Interviewer: The target is an HxlR family transcriptional regulator from Streptomyces, with this sequence: MKGERFARMHCSVARAAAVVADQWTVVILRDLFLGLNRYEDLRADLAIATNVLADRLDHLVAERVVERVAYQERPVRYEYALTDAGRDLYGVVLTLLTWGDRHRAVAGPPLVPVHETCGHAAEARVTCSHCGGELRPEDVRHTPGPGGRTEPGTALVHTVLDRAGQFGRLHGEGQLGQP

The starting design is a 94-residue minibinder: GDEDDEAADRLLNATVPPDAPAEELFSRARALASLAPSGEARRNMFFQLGQFKNWWRLLDQQGGSPEALQAIAREAYERLRRRLKYYRKKAREQ

Backbone model:
């Protein structure tokens, strides 16, 4: 029920959350990035209940984040391979790791990613694809895009922009909203 | 094309000695990945190869036995071999 509501929202964050915003799903993705991609390896590493693991893997396959690949025919046995969409989630997993190390690591980081190119321990940063500068919330504004609707997820975006234009006209600031 | 299909058949049907060195096994795995039938399949296969190379490097740094290191490379080769067969079959069905 809750996941279905998020999947229908006109909000990319909500749609992504419908896929990945579950504690088991995130650590399953972490293990896939570490190369643990068979059911038995995931179950052993996470100590996850079998029904929960099966449900989460089925969800990831249905969402096309992973592909179920047969590696044995009799009986059929599967391993789970990240798709392009699945590999694009690496930044999410690494950003969560960086946040967790900073704010939840009592005895220091339990797992340290090392960047092979430079040999140093890595932390995730989110940077602008145009200029390479770090994206901070105080430096980013939002504007309506072609996927926006006056429906849940972006229901008030047009209202907020219209109010800003009206505020400028009422207070004479910069002649905002002129045709 | 036909030449890529023939190269893939040769690699998939090749007999690899049980004592093949890890470097040869990784080289064969790379060749298999290079013959993937689509860009997505190729990226998937090179990603998996990279995961095995990372496991190999980690075990080597921890003083893993030559047999254990070779086993990692063998698994990489066998998994990429199976995955190329899977992706070629999938591509023909489309």
């Amino acid at each position: 029920m809750k996941g279905e509501r998020f999947a229908r929202m006109h909000c990319s964050v909500a749609r992504a959350a419908a896929v990945v915003a579950d504690q088991w799903t995130v650590v399953i993705l972490r293990d896939l990035f570490l190369g643990l991609n068979r059911y038995e390896d995931l179950r052993a590493d996470l100590a996850i209940a079998t029904n929960v693991l099966a449900d989460r893997l089925d969800h990831l396959v249905a969402e096309r984040v992973v592909e179920r690949v047969a590696y044995q025919e009799r009986p059929v046995r599967y391993e789970y391979a990240l798709t392009d969409a699945g590999r694009d989630l690496y930044g999410v997993v690494l950003t969560l790791l960086t946040w967790g190390d900073r704010h939840r690591a009592v005895a220091g980081p339990p797992l340290v990613p090392v960047h092979e190119t430079c040999g140093h321990a890595a932390e995730a940063r989110v940077t602008c694809s145009h200029c390479g500068g770090e994206l901070r919330p105080e430096d980013v504004r939002h504007t309506p895009g072609p996927g926006g609707r006056t429906e849940p997820g972006t229901a008030l975006v047009h209202t907020v922009l219209d109010r800003a234009g009206q505020f400028g006209r009422l207070h004479g600031e910069g002649q905002l909203g002129q045709p | 094309g036909d030449e890529d299909d023939e190269a893939a058949d040769r690699l998939l049907n090749a007999t690899v000695p049980p004592d093949a060195p890890a470097e040869e096994l990784f080289s064969r795995a790379r060749a298999l990945a290079s013959l993937a039938p689509s860009g997505e399949a190729r990226r998937n296969m090179f990603f998996q190869l990279g995961q095995f190379k990372n496991w190999w490097r980690l075990l080597d740094q921890q003083g893993g036995s030559p047999e254990a290191l070779q086993a990692i490379a063998r698994e990489a080769y066998e998994r990429l071999r199976r995955r190329l067969k899977y992706y070629r079959k999938k591509a023909r069905e489309q």

Where does it sit on the target?

Designer: Binder helix 3 lies against the target's L32 to G35 stretch and its L82, D84 and R87. Binder helix 4 reaches target loop residues N37 and R38 and the strands carrying E67, V69, Y71 and E79. All structures and outcomes here are computed predictions, untested by experiment.

Interviewer: After R43E+F47V+Y87Q, does the binder attach better?

Designer: No, it is predicted to attach less well. Originally, binder R43 forms a salt bridge with target D84, binder F47 rests against target F33, L82 and R87, and binder Y87 hydrogen-bonds to target E67. The variant cannot be placed reliably. Charge reversal and smaller side chains could all contribute, but their effects are not separable. The start remains the template, meaning the best design so far.

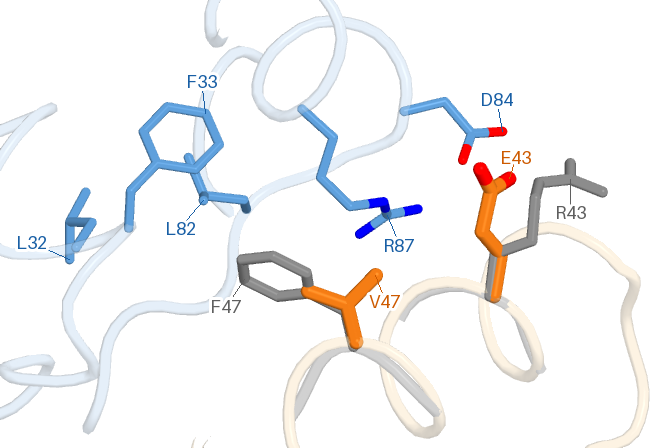
F47V+R43E laid onto the earlier pose near target F33, L82, D84 and R87, with old side chains gray, new ones orange and target residues blue. In every panel, a dashed line is a polar contact in that particular model; the text counts only contacts that most of the models share.

Interviewer: How would you describe the impact of W55L on binding?

Designer: Negligible, according to the prediction. The ring NH of binder W55 donates a hydrogen bond to the backbone of target L34. Leucine cannot do that and finds no lasting contact, while binder Q51 stops leaning on target G35. These contacts appear dispensable here. The template keeps W55.

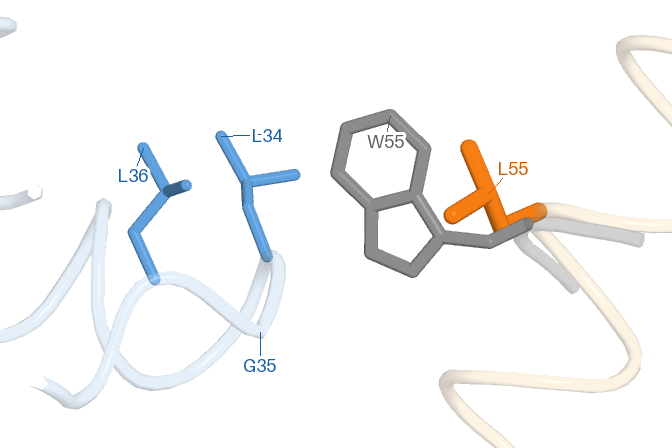
W55L beside target L34, G35 and L36.

Interviewer: If we make Q48R, do we lose affinity?

Designer: No, we are predicted to gain it. Binder Q48 only grazes target N37 and E79, whereas arginine hydrogen-bonds to N37 and the backbone of G35. Its length and multiple donors probably suit this loop. Elsewhere, binder R82 gains a bond to the backbone of target Y71, while binder R79 gives up its bond to target N37 and its packing against R38. Q48R enters the template.

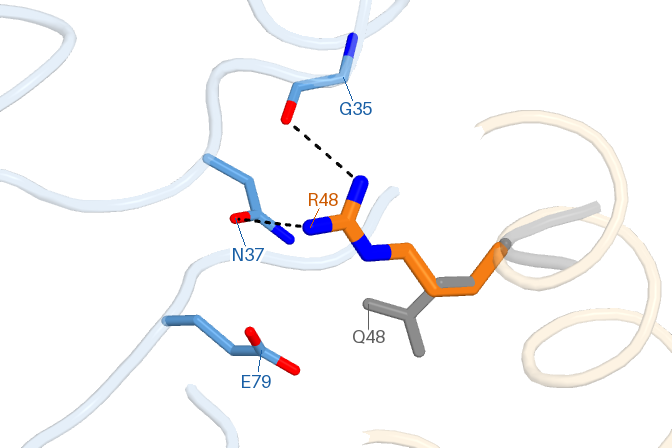
Q48R with target G35, N37 and E79.

Interviewer: Briefly, what is the binding consequence of R48H+N54Y+R79W?

Designer: A steep predicted decline. Histidine is shorter than binder R48 and mostly neutral, so it may miss the target loop. Tryptophan cannot reproduce the salt bridge from binder R79 to target E79, and tyrosine adds bulk where binder N54 just brushes target E116. With no dependable pose, these remain possibilities, and the template stands.

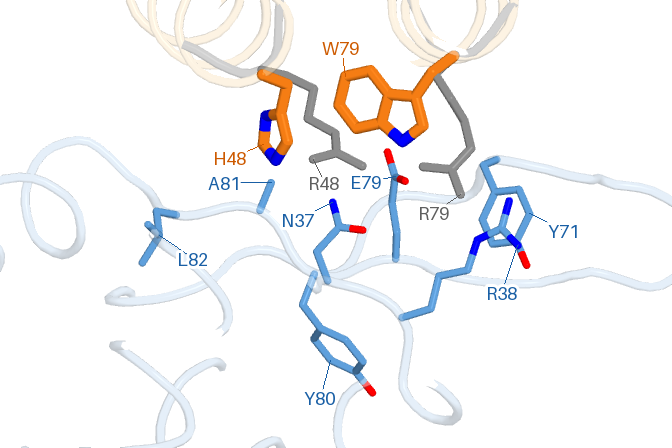
R79W+R48H superimposed on the earlier pose, near target N37, R38, Y71 and E79.

Interviewer: Is F47I+N54H+W55I worse at binding than the template?

Designer: Yes, it is predicted to be far worse, and its placement is uncertain. It removes the binder's F47 ring from target F33, L82 and R87, and its W55 ring from target L34 and G35. Since W55L is tolerated and binder N54 hardly engages, I suspect F47I, although isoleucine at 55 need not behave like leucine. None of these mutations is kept.

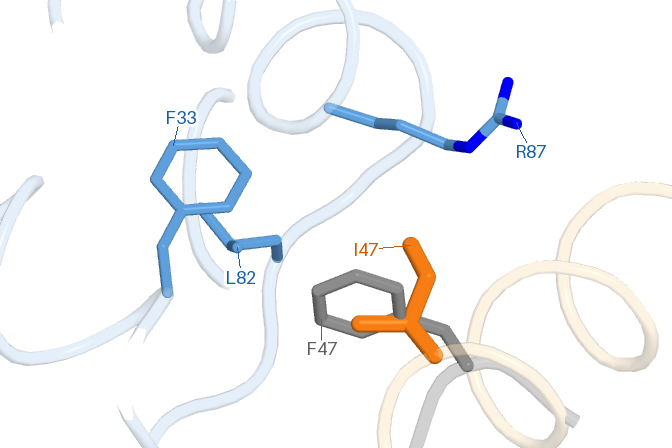
F47I beside target F33, L82 and R87.

Interviewer: Does Y87N make the binder attach better?

Designer: No, it is expected to attach less well. Binder Y87 both lies against target E67 and hydrogen-bonds to it. Asparagine is also polar, but apparently too short to hold a contact. Binder Y86 picks up a bond to target E67 without making up the loss, so Y87 stays.

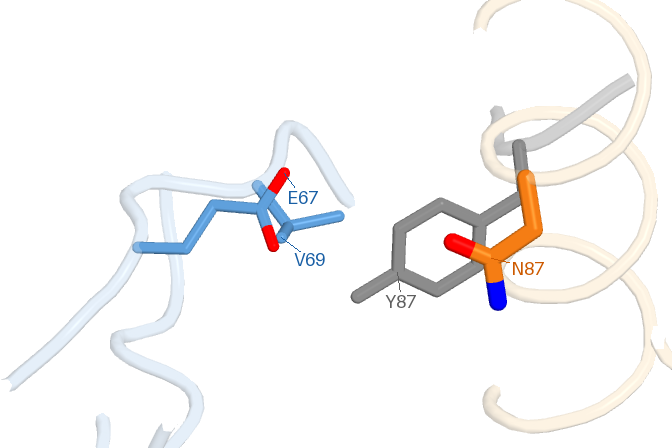
Y87N next to target E67 and V69.

Interviewer: What impact does R43Y have on binding?

Designer: Strongly negative, the prediction suggests. Binder R43 lies against target D84 and pairs with its charge, despite the positive target R87 nearby. With tyrosine, no convincing pose emerges. A rigid, neutral ring cannot supply the salt bridge and may also fit poorly. The template retains R43.

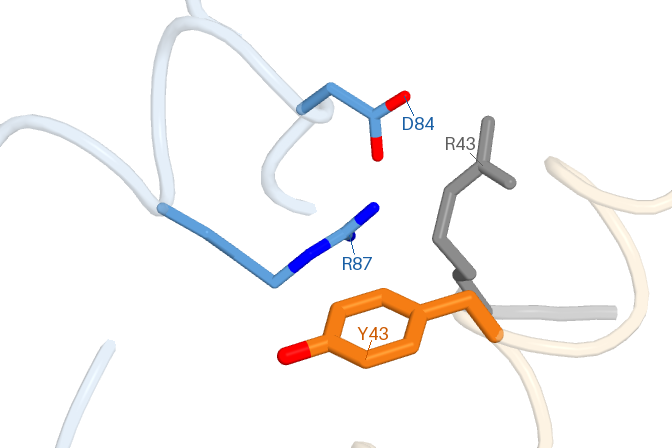
R43Y near target D84 and R87.

Interviewer: Do we lose affinity with N44S?

Designer: No, predicted affinity rises. In the template, binder N44 only skims target E67, A81, L82 and R87, and serine is similarly marginal beside A81, L82 and R87. The contacts do not explain the gain. N44S joins Q48R in the template.

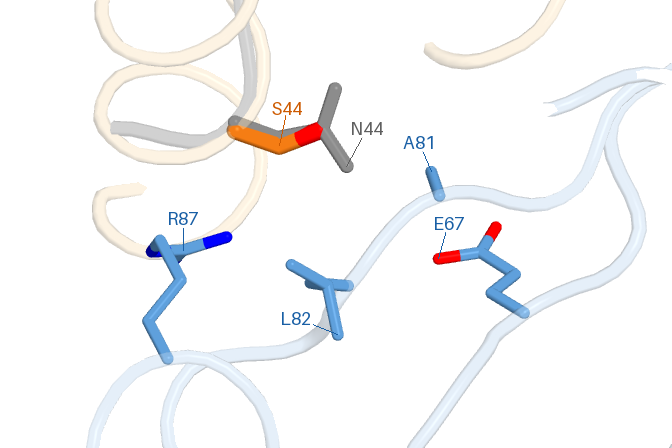
N44S with target E67, A81, L82 and R87.

Interviewer: What is the predicted binding consequence of G39P?

Designer: None. Neither glycine nor proline at this position in binder helix 3 keeps contact with the target. Binder W55 gains some packing against target L34, without evident benefit. G39P is not carried forward.

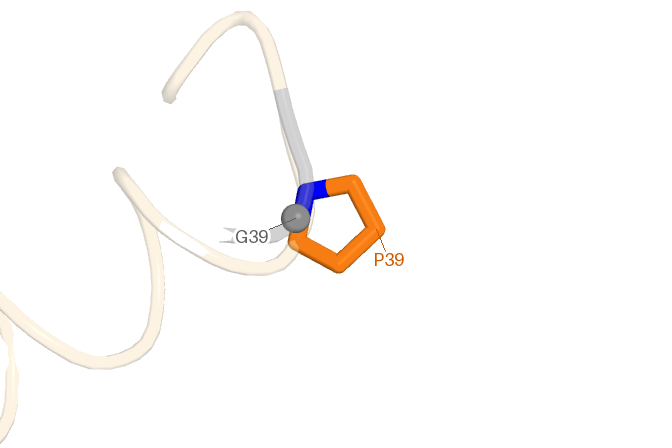
G39P, with no target residue close enough to be drawn.

Interviewer: Does Q51D+Y86I+K90H bind worse than the template?

Designer: Yes, much worse in the prediction. Binder Q51 hydrogen-bonds to the backbone of target L32 and F33. Binder Y86 bonds to the backbone of target R68 and touches V69, and binder K90 pairs with target E67. Aspartate lacks glutamine's donor group, isoleucine lacks the hydroxyl, and histidine is mostly uncharged. Any of these could matter, but the variant has no trustworthy pose. The template is unchanged.

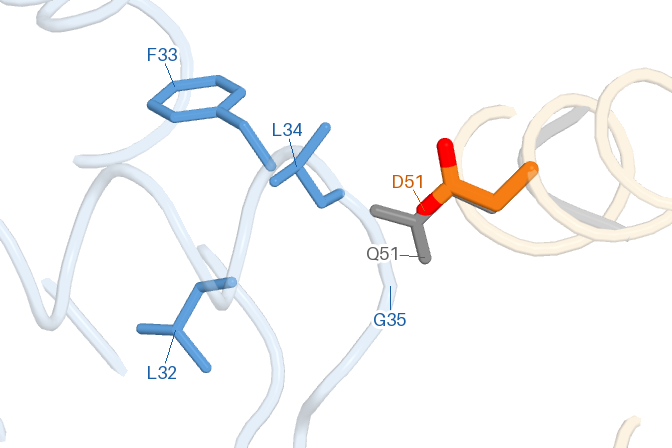
Q51D laid onto the earlier pose beside target L32, F33, L34 and G35.

Interviewer: After R48L+Q62L+R82V, does the binder attach better?

Designer: No, modelled binding is weaker. Leucine at binder position 48 loses the hydrogen bonds to target G35 and N37, while position 62 makes no steady contact either way. Binder V82 touches target A70 as well as Y71, which arginine already contacts. Other contacts appear, including a salt bridge from binder K85 to target E73, but the lost loop bonds plausibly outweigh them. The combination is set aside.

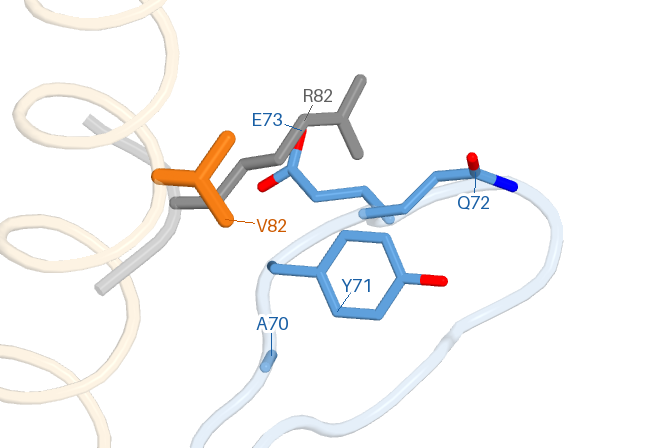
R82V near target A70, Y71, Q72 and E73.

Interviewer: How would you describe the impact of R43M+F47Y+R82P?

Designer: Negative, as modelled. Binder M43 has no salt bridge and scarcely reaches target D84. Binder Y47 still meets target L82 and R87 but loses F33. Binder P82 keeps contact with target Y71, though proline may strain helix 4. No single mutation can be blamed, and none is kept.

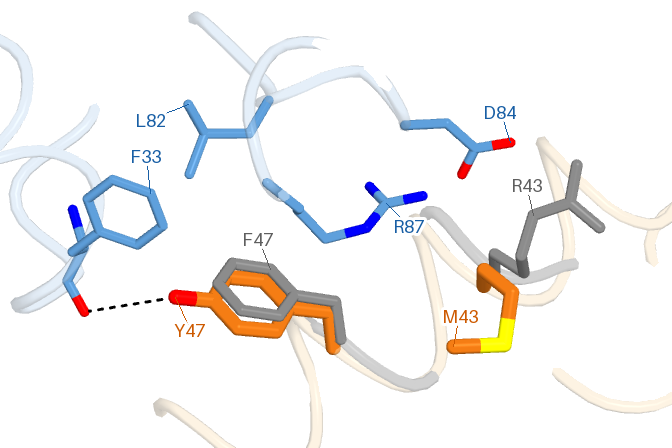
F47Y+R43M with target F33, L82, D84 and R87.

Interviewer: If we make R82V alone, do we lose affinity?

Designer: No, we gain predicted affinity. Where binder R82 rests only on target Y71, valine lies along A70, Y71, Q72 and E73. Binder K85 again pairs with target E73, and binder R48 settles against target N37. A compact, nonpolar side chain seems to fit this strand better, which suggests the earlier combination suffers from its other mutations, probably R48L. R82V enters the template.

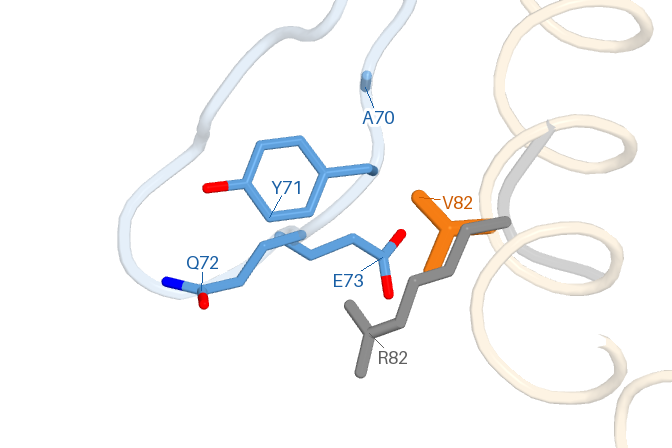
R82V alone, beside target A70, Y71, Q72 and E73.

Interviewer: Sum up the binding consequence of R48E.

Designer: A large computed decline. In this template, binder R48 bonds to target G35 and N37 and forms a salt bridge with E79. Glutamate keeps a bond to N37, but loses the G35 backbone and puts a negative charge beside E79, probably turning attraction into repulsion. Binder Q51 also loses its bond to target L32, and helix 4 loses some packing against target A70 and Y71. R48 stays.

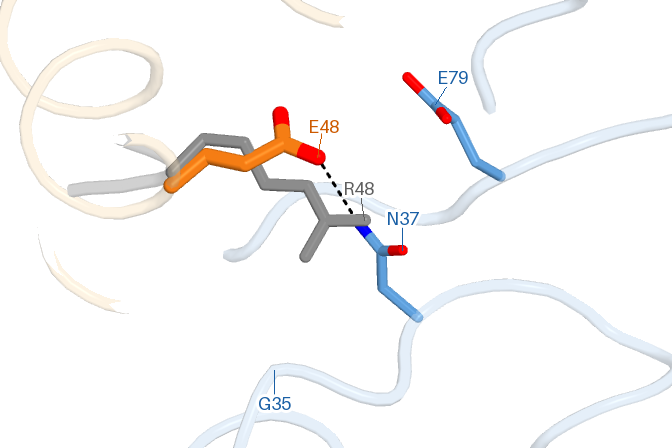
R48E near target G35, N37 and E79.

Interviewer: Is L58A+V82I+K90R worse at binding than the template?

Designer: No, it is predicted to be better. Binder position 58 has no stable contact before or after. Binder I82 covers target A70, Y71 and Q72 but no longer E73, and binder R90 preserves lysine's salt bridge with target E67. Elsewhere, binder E75 pairs with target R38, binder R79 bonds to the backbone of target Y71, and binder W55 meets target G35. Against that, binder R48 loses its salt bridge with target E79, and both it and binder Q51 shed some packing. The gain belongs to the mutations as a group, and all are kept.

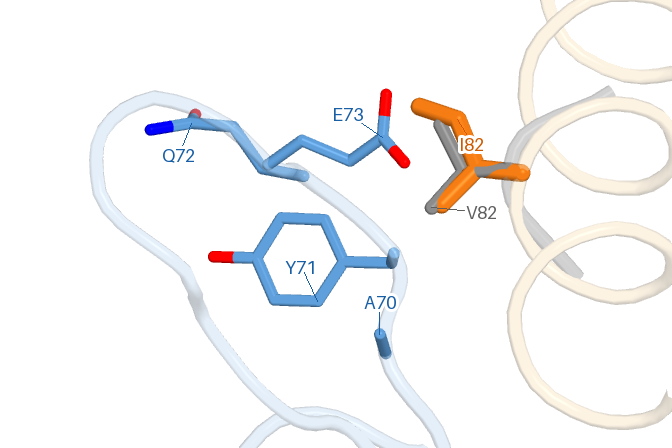
V82I alongside target A70, Y71, Q72 and E73.

Interviewer: Which design is best overall?

Designer: The one carrying N44S+Q48R+L58A+R82I+K90R relative to the start. Its predicted binding is far better, and its interface is modelled with confidence.

Its sequence is: GDEDDEAADRLLNATVPPDAPAEELFSRARALASLAPSGEARRSMFFRLGQFKNWWRALDQQGGSPEALQAIAREAYERLRIRLKYYRKRAREQ

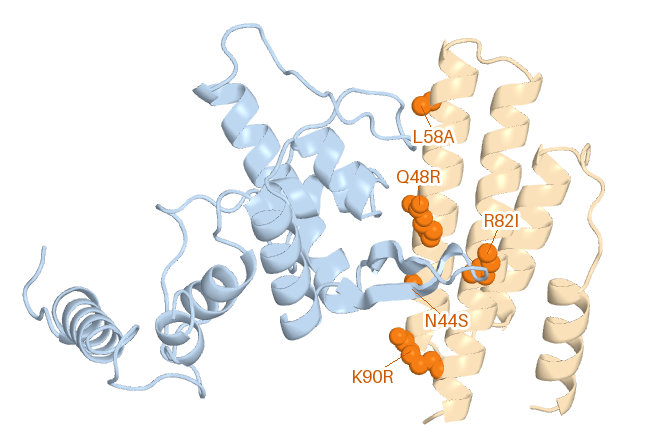
The whole final complex, with the target pale blue, the binder pale orange and side chains that differ from the start as orange spheres.

Interviewer: What does this target want from a binder?

Designer: On binder helix 3, the predictions favor arginine at 43 to pair with target D84, and arginine at 48 to donate hydrogen bonds to target G35 and N37. Serine is preferred to asparagine at 44, for unclear reasons. Binder F47 covers target F33, L82 and R87, and binder Q51 bonds to the target backbone, though the evidence for both comes from combined mutations.

On helix 4, they favor a branched, nonpolar residue at 82 against target A70 to Q72, and tyrosine at 87 to reach target E67. Tyrosine at 86 and positive side chains at 83, 85 and 90 also complement these acidic strands in the model, although none is varied alone.

Binder positions 39 and 55 tolerate proline and leucine, respectively. The predictions argue against tyrosine at 43, a negative charge at 48 and a short side chain at 87.